Mutating a minibinder against Clostridium botulinum MinC

Target, the probable septum site-determining protein MinC: MHKDGVLIKGNREGINATIDMEKFASFEDMLNMLIKKLSKGKHFYKGTTLILNVNLSLIKKNDIKKLKESLLNEIELNEIIFEQLEQESNIQTKIFNGVYEGKTKFIRRTVRSGQCLNYPGNIVIIGDVNSGAEVHAAGNIIVLGSLKGSVNAGNTGNKKSIIAAFLLEPEILKIADVITISPDGLDKPRYPEIAKVKDGTIIVEPYLANKYI

Starting binder, 92 residues: MKELIFEVELPNGDADRAQRYADYLADNVHRYFGAEDPEESRRYLRIELLPGDRLRFTFNQDGRSEEEIRSIAAFFGDIAAAAASDSEFEDD

Folding the sequences together gives this model.
């Protein structure tokens, strides 16, 4: 959830706003933030439909009317549709979470030359990925040991996916549509490394603990 | 030689999965520190499963900076914690 409690996604078909009422001290504080954010794109959203995803049990009936009136006056929307926000009931500690959304599969073996793994989530290999091996994932790829083969993270187009390994010496790194082949000039790693997309290229940097938890 | 100690909590962790991960490291860590002899793994890292679902990592610094060891500890620790949690596993 967005840290200020309002997440707005817009396209040419409409606006979706997701509101976390627990981030606000009052209804009025939430409404002011919502108006502030929508006003930034007012010119692009005029005459569109706003879909408002919120836990309706936390909003009084009179406040719903006030919200409608304020938004229609300020933003010139065509329609406002309220949808009940389904809150995650079991917020657990996410112990290992780079840029991840989805299930993680742990594989306790080495991936050998000629072998090819594919998983529609994140993959953590407790072992090595040898030269000539391939690992493909829709999300992140984490290798405990040596990564010498070819890996393809975020293969559904998710550029936020990462690749990490203790020894990162790959044949090919691919994250979404960005590829790097056998990076030149790397010193022998003295620490685990993480690969990620920055400014349209793959960069490699030292692994940093708890950055995304 | 200087030793650096890190502890990782395994809340709601599967102790059996944490132990299997520790055993793998005990047999293989020498390779990640540049040694060929598997009997040297204990020189670089000792792992102890402690009461209260905690792992203690004792690293031999072996010429690395504290920042490098903290990175290694974070990486190994994050994987240990994730392995112990409720995740999908494919057994070898």

The site centres on a hydrophobic target surface formed by I126, I142, L144, F166, P192 and Y207, covered by binder helices 1 and 3. Beside it, binder strand 4 pairs with the target strand carrying T104 and F106.

Nothing here is measured in a lab: every structure and every effect is a computed prediction. Each mutant is built on the running best, initially the starting binder. Residues numbered above 92 are the target's, and the rest are the binder's unless marked otherwise.

Following F76R+D78W+S87L, the binder is predicted to bind far less tightly. F76 originally rests on L144 and F166, D78 hydrogen-bonds to Y207, and S87 touches F106. The mutant cannot be placed reliably, but burying arginine's charge against hydrophobic residues is a plausible cost.

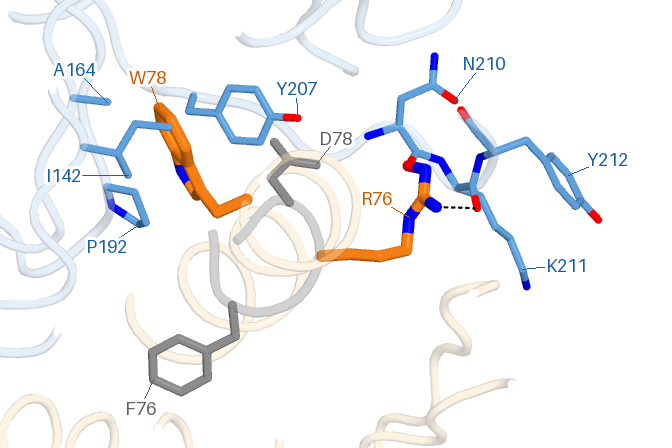
D78W and F76R near target I142, P192 and Y207, with old side chains gray, new ones orange and target residues blue. The close-ups each come from a single predicted structure, whose polar contacts are dashed; the discussion ignores those that don't recur across predictions.

The D78W+A81Y+S87V mutant, set against the running best, is a far weaker binder in the prediction, again without a dependable binding geometry. A81 only grazed I95, so tyrosine adds bulk at the rim. Both mutants so far replace D78 and S87, casting suspicion on these positions without separating them.

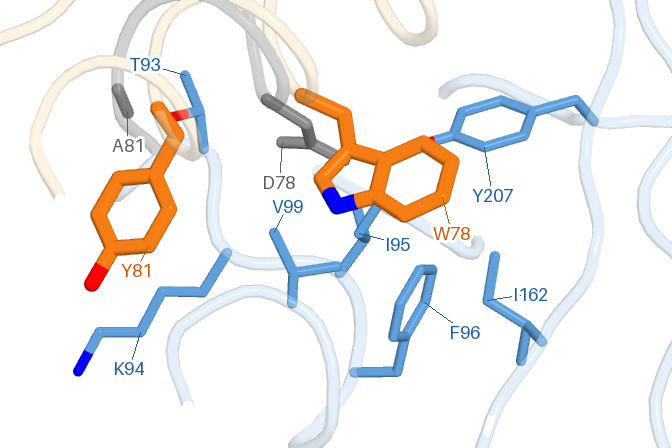
D78W and A81Y near target I95, F96 and Y207.

Relative to the running best, R42K+N60S+I79L strengthens the predicted association. Where I79 met I142, L79 also reaches Y100, V124 and L144. The binder shifts, and E7 gains a backbone hydrogen bond with K94. Positions 42 and 60 make no lasting target contact, so leucine's fit in the hydrophobic surface is the likeliest explanation, though it is not isolated. All three mutations carry forward.

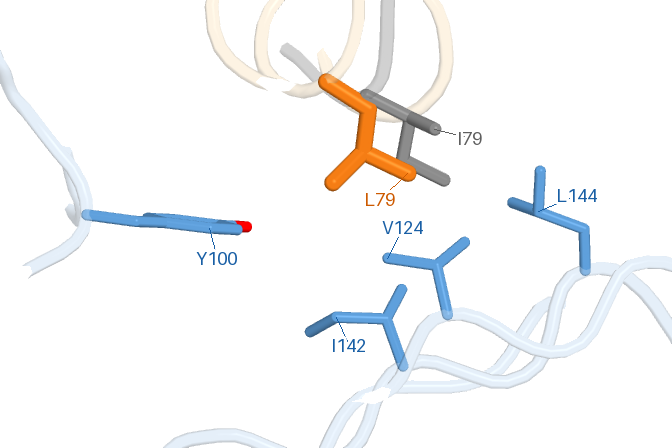
I79L with target Y100, V124, I142 and L144.

With Y32F+S71M+F89M, the binder is expected to bind less tightly. F32 keeps L144 and F166 but loses the hydrogen bond to the L144 backbone. M71 trades a hydrogen bond to the Y207 backbone for nonpolar contact, and M89 stays on F106. The lost polar bonds may contribute.

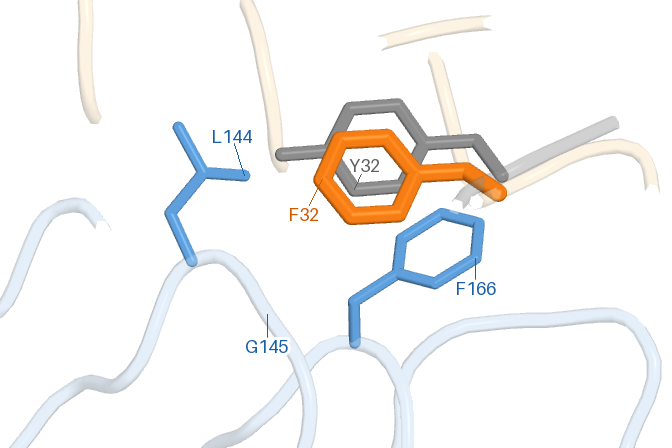
Y32F with target L144, G145 and F166.

The F75V+D78A+A83V mutant is modelled as a far weaker binder, and its placement is uncertain. F75 fills a pocket that includes I142, L144, F166, P192 and Y207, probably too large for valine. Alanine at 78 cannot keep the side-chain bond to Y207, and valine at 83 may crowd F106.

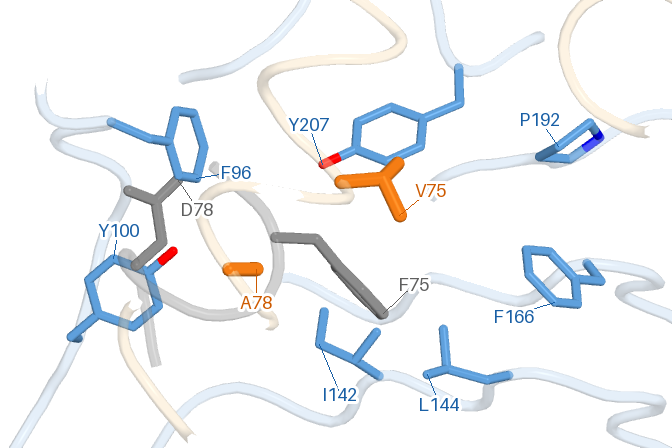
F75V and D78A near target F96, I142, F166 and Y207.

Compared with the running best, V8Q+G63W+D92Y leaves the predicted association about the same. W63 exchanges a backbone hydrogen bond to R190 for contact with F166, Y92 adds a hydrogen bond to R109, and Q8 remains peripheral. Gains and losses may cancel, and the mutations are not kept.

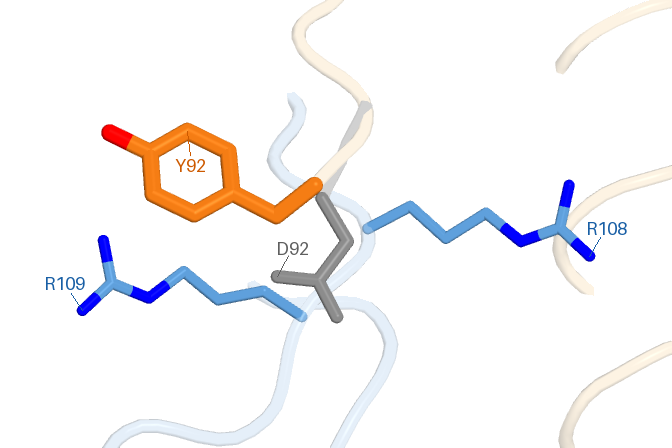
D92Y with target R108 and R109.

Following E9Q+Y24R+D86N, predicted binding is far weaker. Y24 lay against R108 and I126, whereas R24 puts a positive charge beside R108, which probably repels it. Position 9 also loses I95, although N86 gains hydrogen bonds to the G102 and T104 backbones.

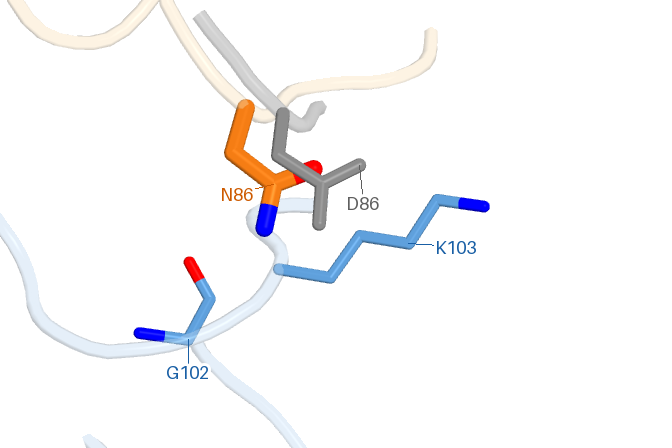
D86N with target G102 and K103.

The V8Q+L25V+R31N mutant is computed to be an equivalent binder and is set aside. Positions 8 and 25 only brush the target before and after. N31 gives up arginine's salt bridge with D128, suggesting that this charge pair is dispensable here, perhaps because D62 now pairs with R190.

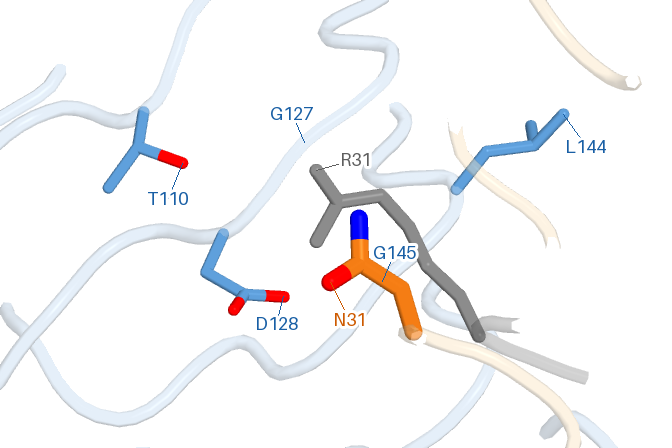
R31N with target G127, D128, L144 and G145.

Relative to the running best, E68Q+R70L greatly weakens the predicted association. Neutral Q68 lies against Y191 and loses the salt bridge with R190, while L70 cannot repeat arginine's hydrogen bond to target Q92. The binder shifts and G63 also lets go of R190, so these polar links may help seat helix 3.

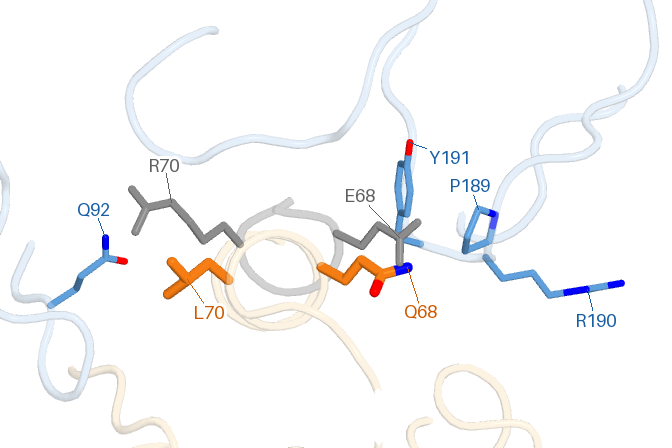
E68Q and R70L with target Q92, R190 and Y191.

After E7H+I72V+S87F, the binder is expected to bind far less tightly. Position 7 loses its backbone pairing with target Q92 and K94, while V72 retains F166 and P192. F87 reaches beyond F106 to K94, I95, F96 and T104, but its bulk may displace the binder, as Y21 leaves F106 and Y24 leaves R108.

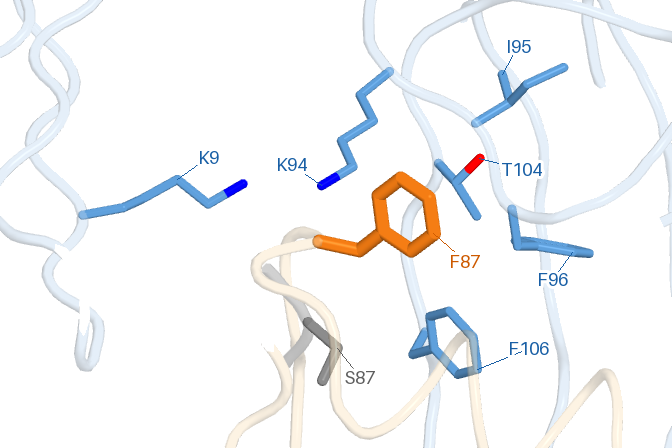
S87F with target K94, I95, F96, T104 and F106.

The V29M+S71K mutant, set against the running best, is a stronger predicted binder. V29 had no lasting contact, but the longer methionine reaches L144 and F166. K71 gives up the bond to the Y207 backbone and lays its long chain against Y191 and P206. Added packing at either position could explain the gain, and the serine's hydrogen bond is apparently not essential. Both mutations carry forward.

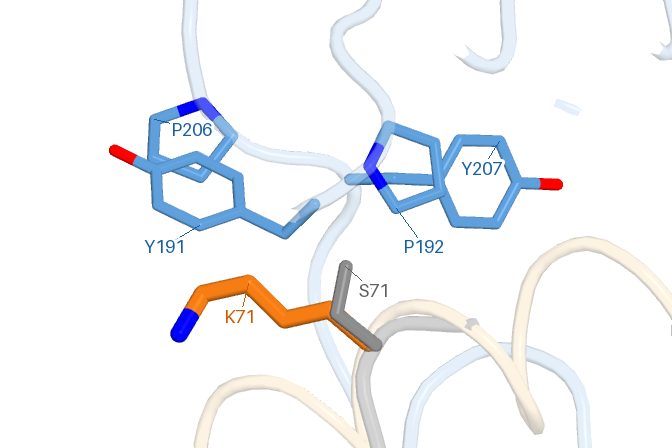
S71K with target Y191, P192, P206 and Y207.

Against this running best, F6E+E9N+Y24W does not appreciably alter the predicted association. Positions 6 and 9 stay off the target. W24 keeps R108 and I126 and adds F106 and I107, but L25, N28 and M29 lose contacts with L144, possibly offsetting the larger ring. The running best stands.

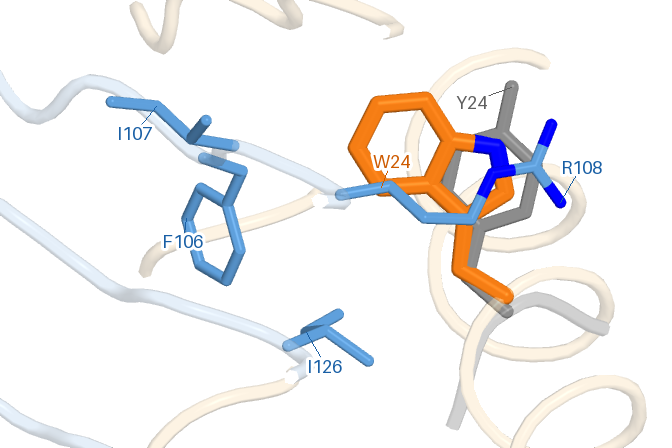
Y24W with target F106, I107, R108 and I126.

Following Y24W+N28D, the binder is predicted to bind about as tightly as the running best, which is retained. W24 adds I107, while D28 stays on I126 but loses asparagine's hydrogen bond to the L144 backbone. This may be another even trade.

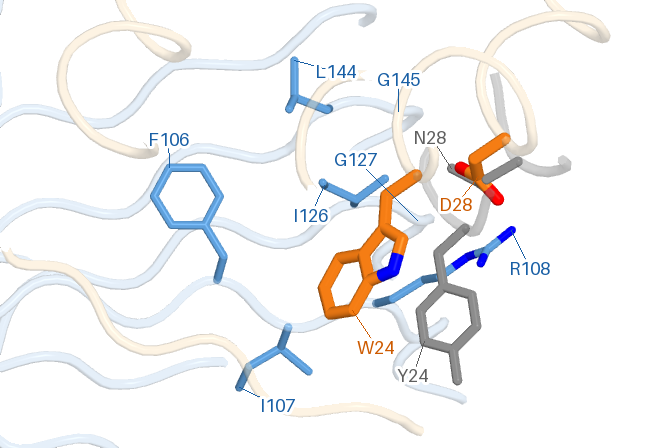
Y24W and N28D with target I107, R108, I126 and L144.

The F6E+R54I+D86N mutant is modelled as a far weaker binder. None of these positions held the target steadily before. Now E6 pairs with target K9, I54 grazes target Y45, and N86 meets K103 and T104. Helix 1 loses contacts with L144, but F6E+E9N+Y24W tolerates the same losses, so the contacts do not explain the drop.

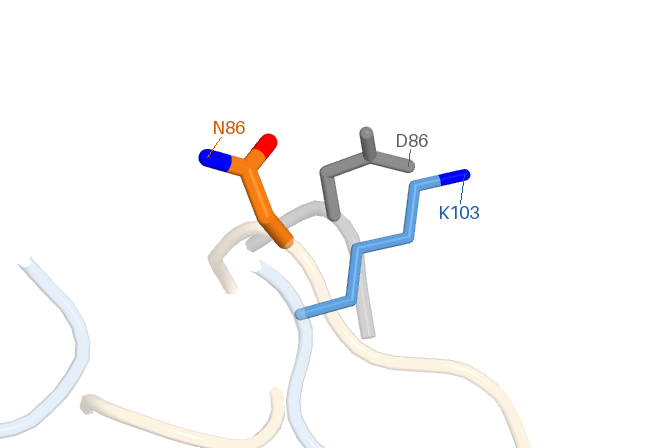
D86N with target K103.

Relative to the running best, F6E+E9N+D86N greatly weakens the computed association. E6 stays off the target, N9 skims target S26 and E28, and N86 skims T104, while D27 loses its salt bridge with R108. F6E+E9N is tolerated alongside Y24W, and every mutant containing D86N fares far worse. That implicates D86N, although its contacts offer no clear reason.

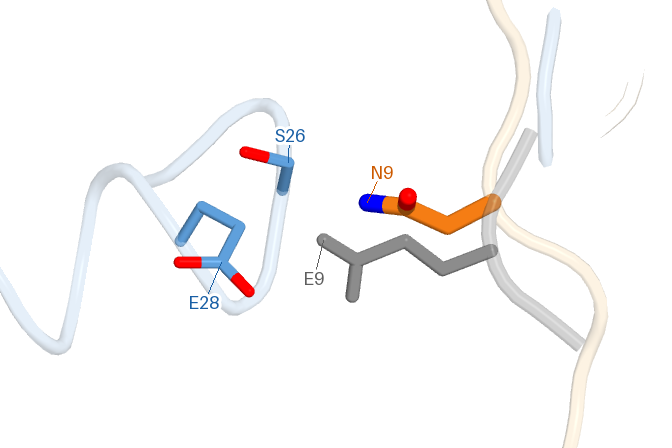
E9N with target S26 and E28.

With E9N+R17K+Y24W, the binder is expected to bind more tightly. The broad W24 ring again extends from R108 and I126 to F106 and I107, and nearby Y21 gains I126. N9 only grazes T93, and K17 makes no lasting contact. Tryptophan may help, but its earlier appearances bring no net gain, so the credit belongs to the combination. All three mutations carry forward.

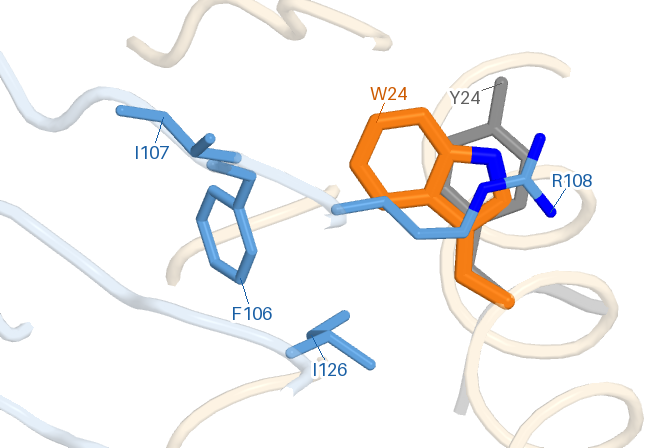
Y24W with target F106, I107, R108 and I126.

The E7N+W24Q+A81Q mutant is predicted to be an equivalent binder and is not kept. Q24 retains R108 and I126 while losing F106 and I107, N7 stays off the target, and Q81 brushes I213. An aromatic ring at 24 therefore seems optional, at least in this combination.

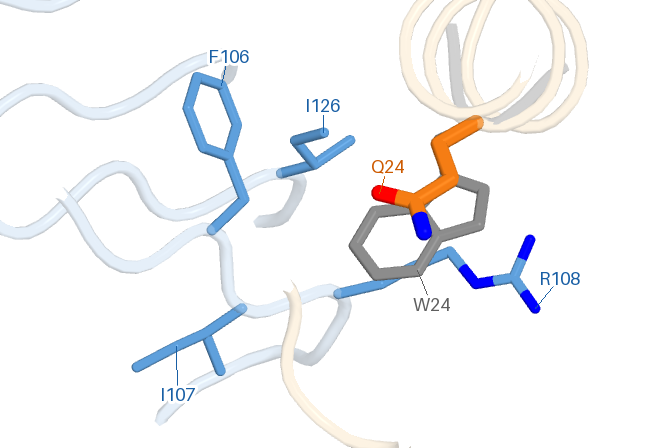
W24Q with target F106, I107, R108 and I126.

The overall best is E9N+R17K+Y24W+V29M+R42K+N60S+S71K+I79L. It is predicted to bind far better than the starting binder, and its interface is modelled with confidence.

Final binder: MKELIFEVNLPNGDADKAQRYADWLADNMHRYFGAEDPEESKRYLRIELLPGDRLRFTFSQDGRSEEEIRKIAAFFGDLAAAAASDSEFEDD

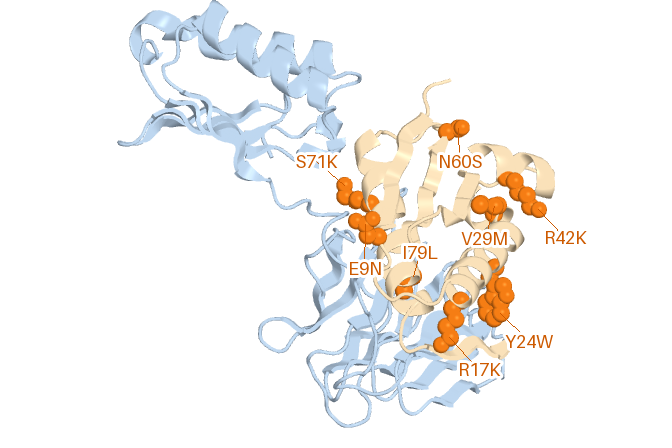
The final complex, with the target pale blue, the binder pale orange and side chains that differ from the start as orange spheres.

Against this target, the predictions favor a hydrophobic face on helix 3: F75 in the central pocket, I72 and F76 against F166, and leucine at 79 reaching V124, I142 and L144. Around it they favor D78 hydrogen-bonded to Y207, E68 and R70 left in place, and lysine at 71 together with methionine at 29. On helix 1, they favor an uncharged residue at 24 that lies across R108 and I126, tryptophan in the best design, with acidic D27 beside R108 and tyrosine at 32 against L144 and F166. Strand 4 supplies backbone pairing with T104, F106 and R108, while acidic E88, E90 and D91 complement K105 and R108.

The predictions disfavor mutants that shrink F75, put a charge at 76, replace D78, place arginine at 24, remove the charges at 68 and 70, put a larger hydrophobic residue at 87, or carry D86N. Each of these warnings is inferred from mutations made in combination.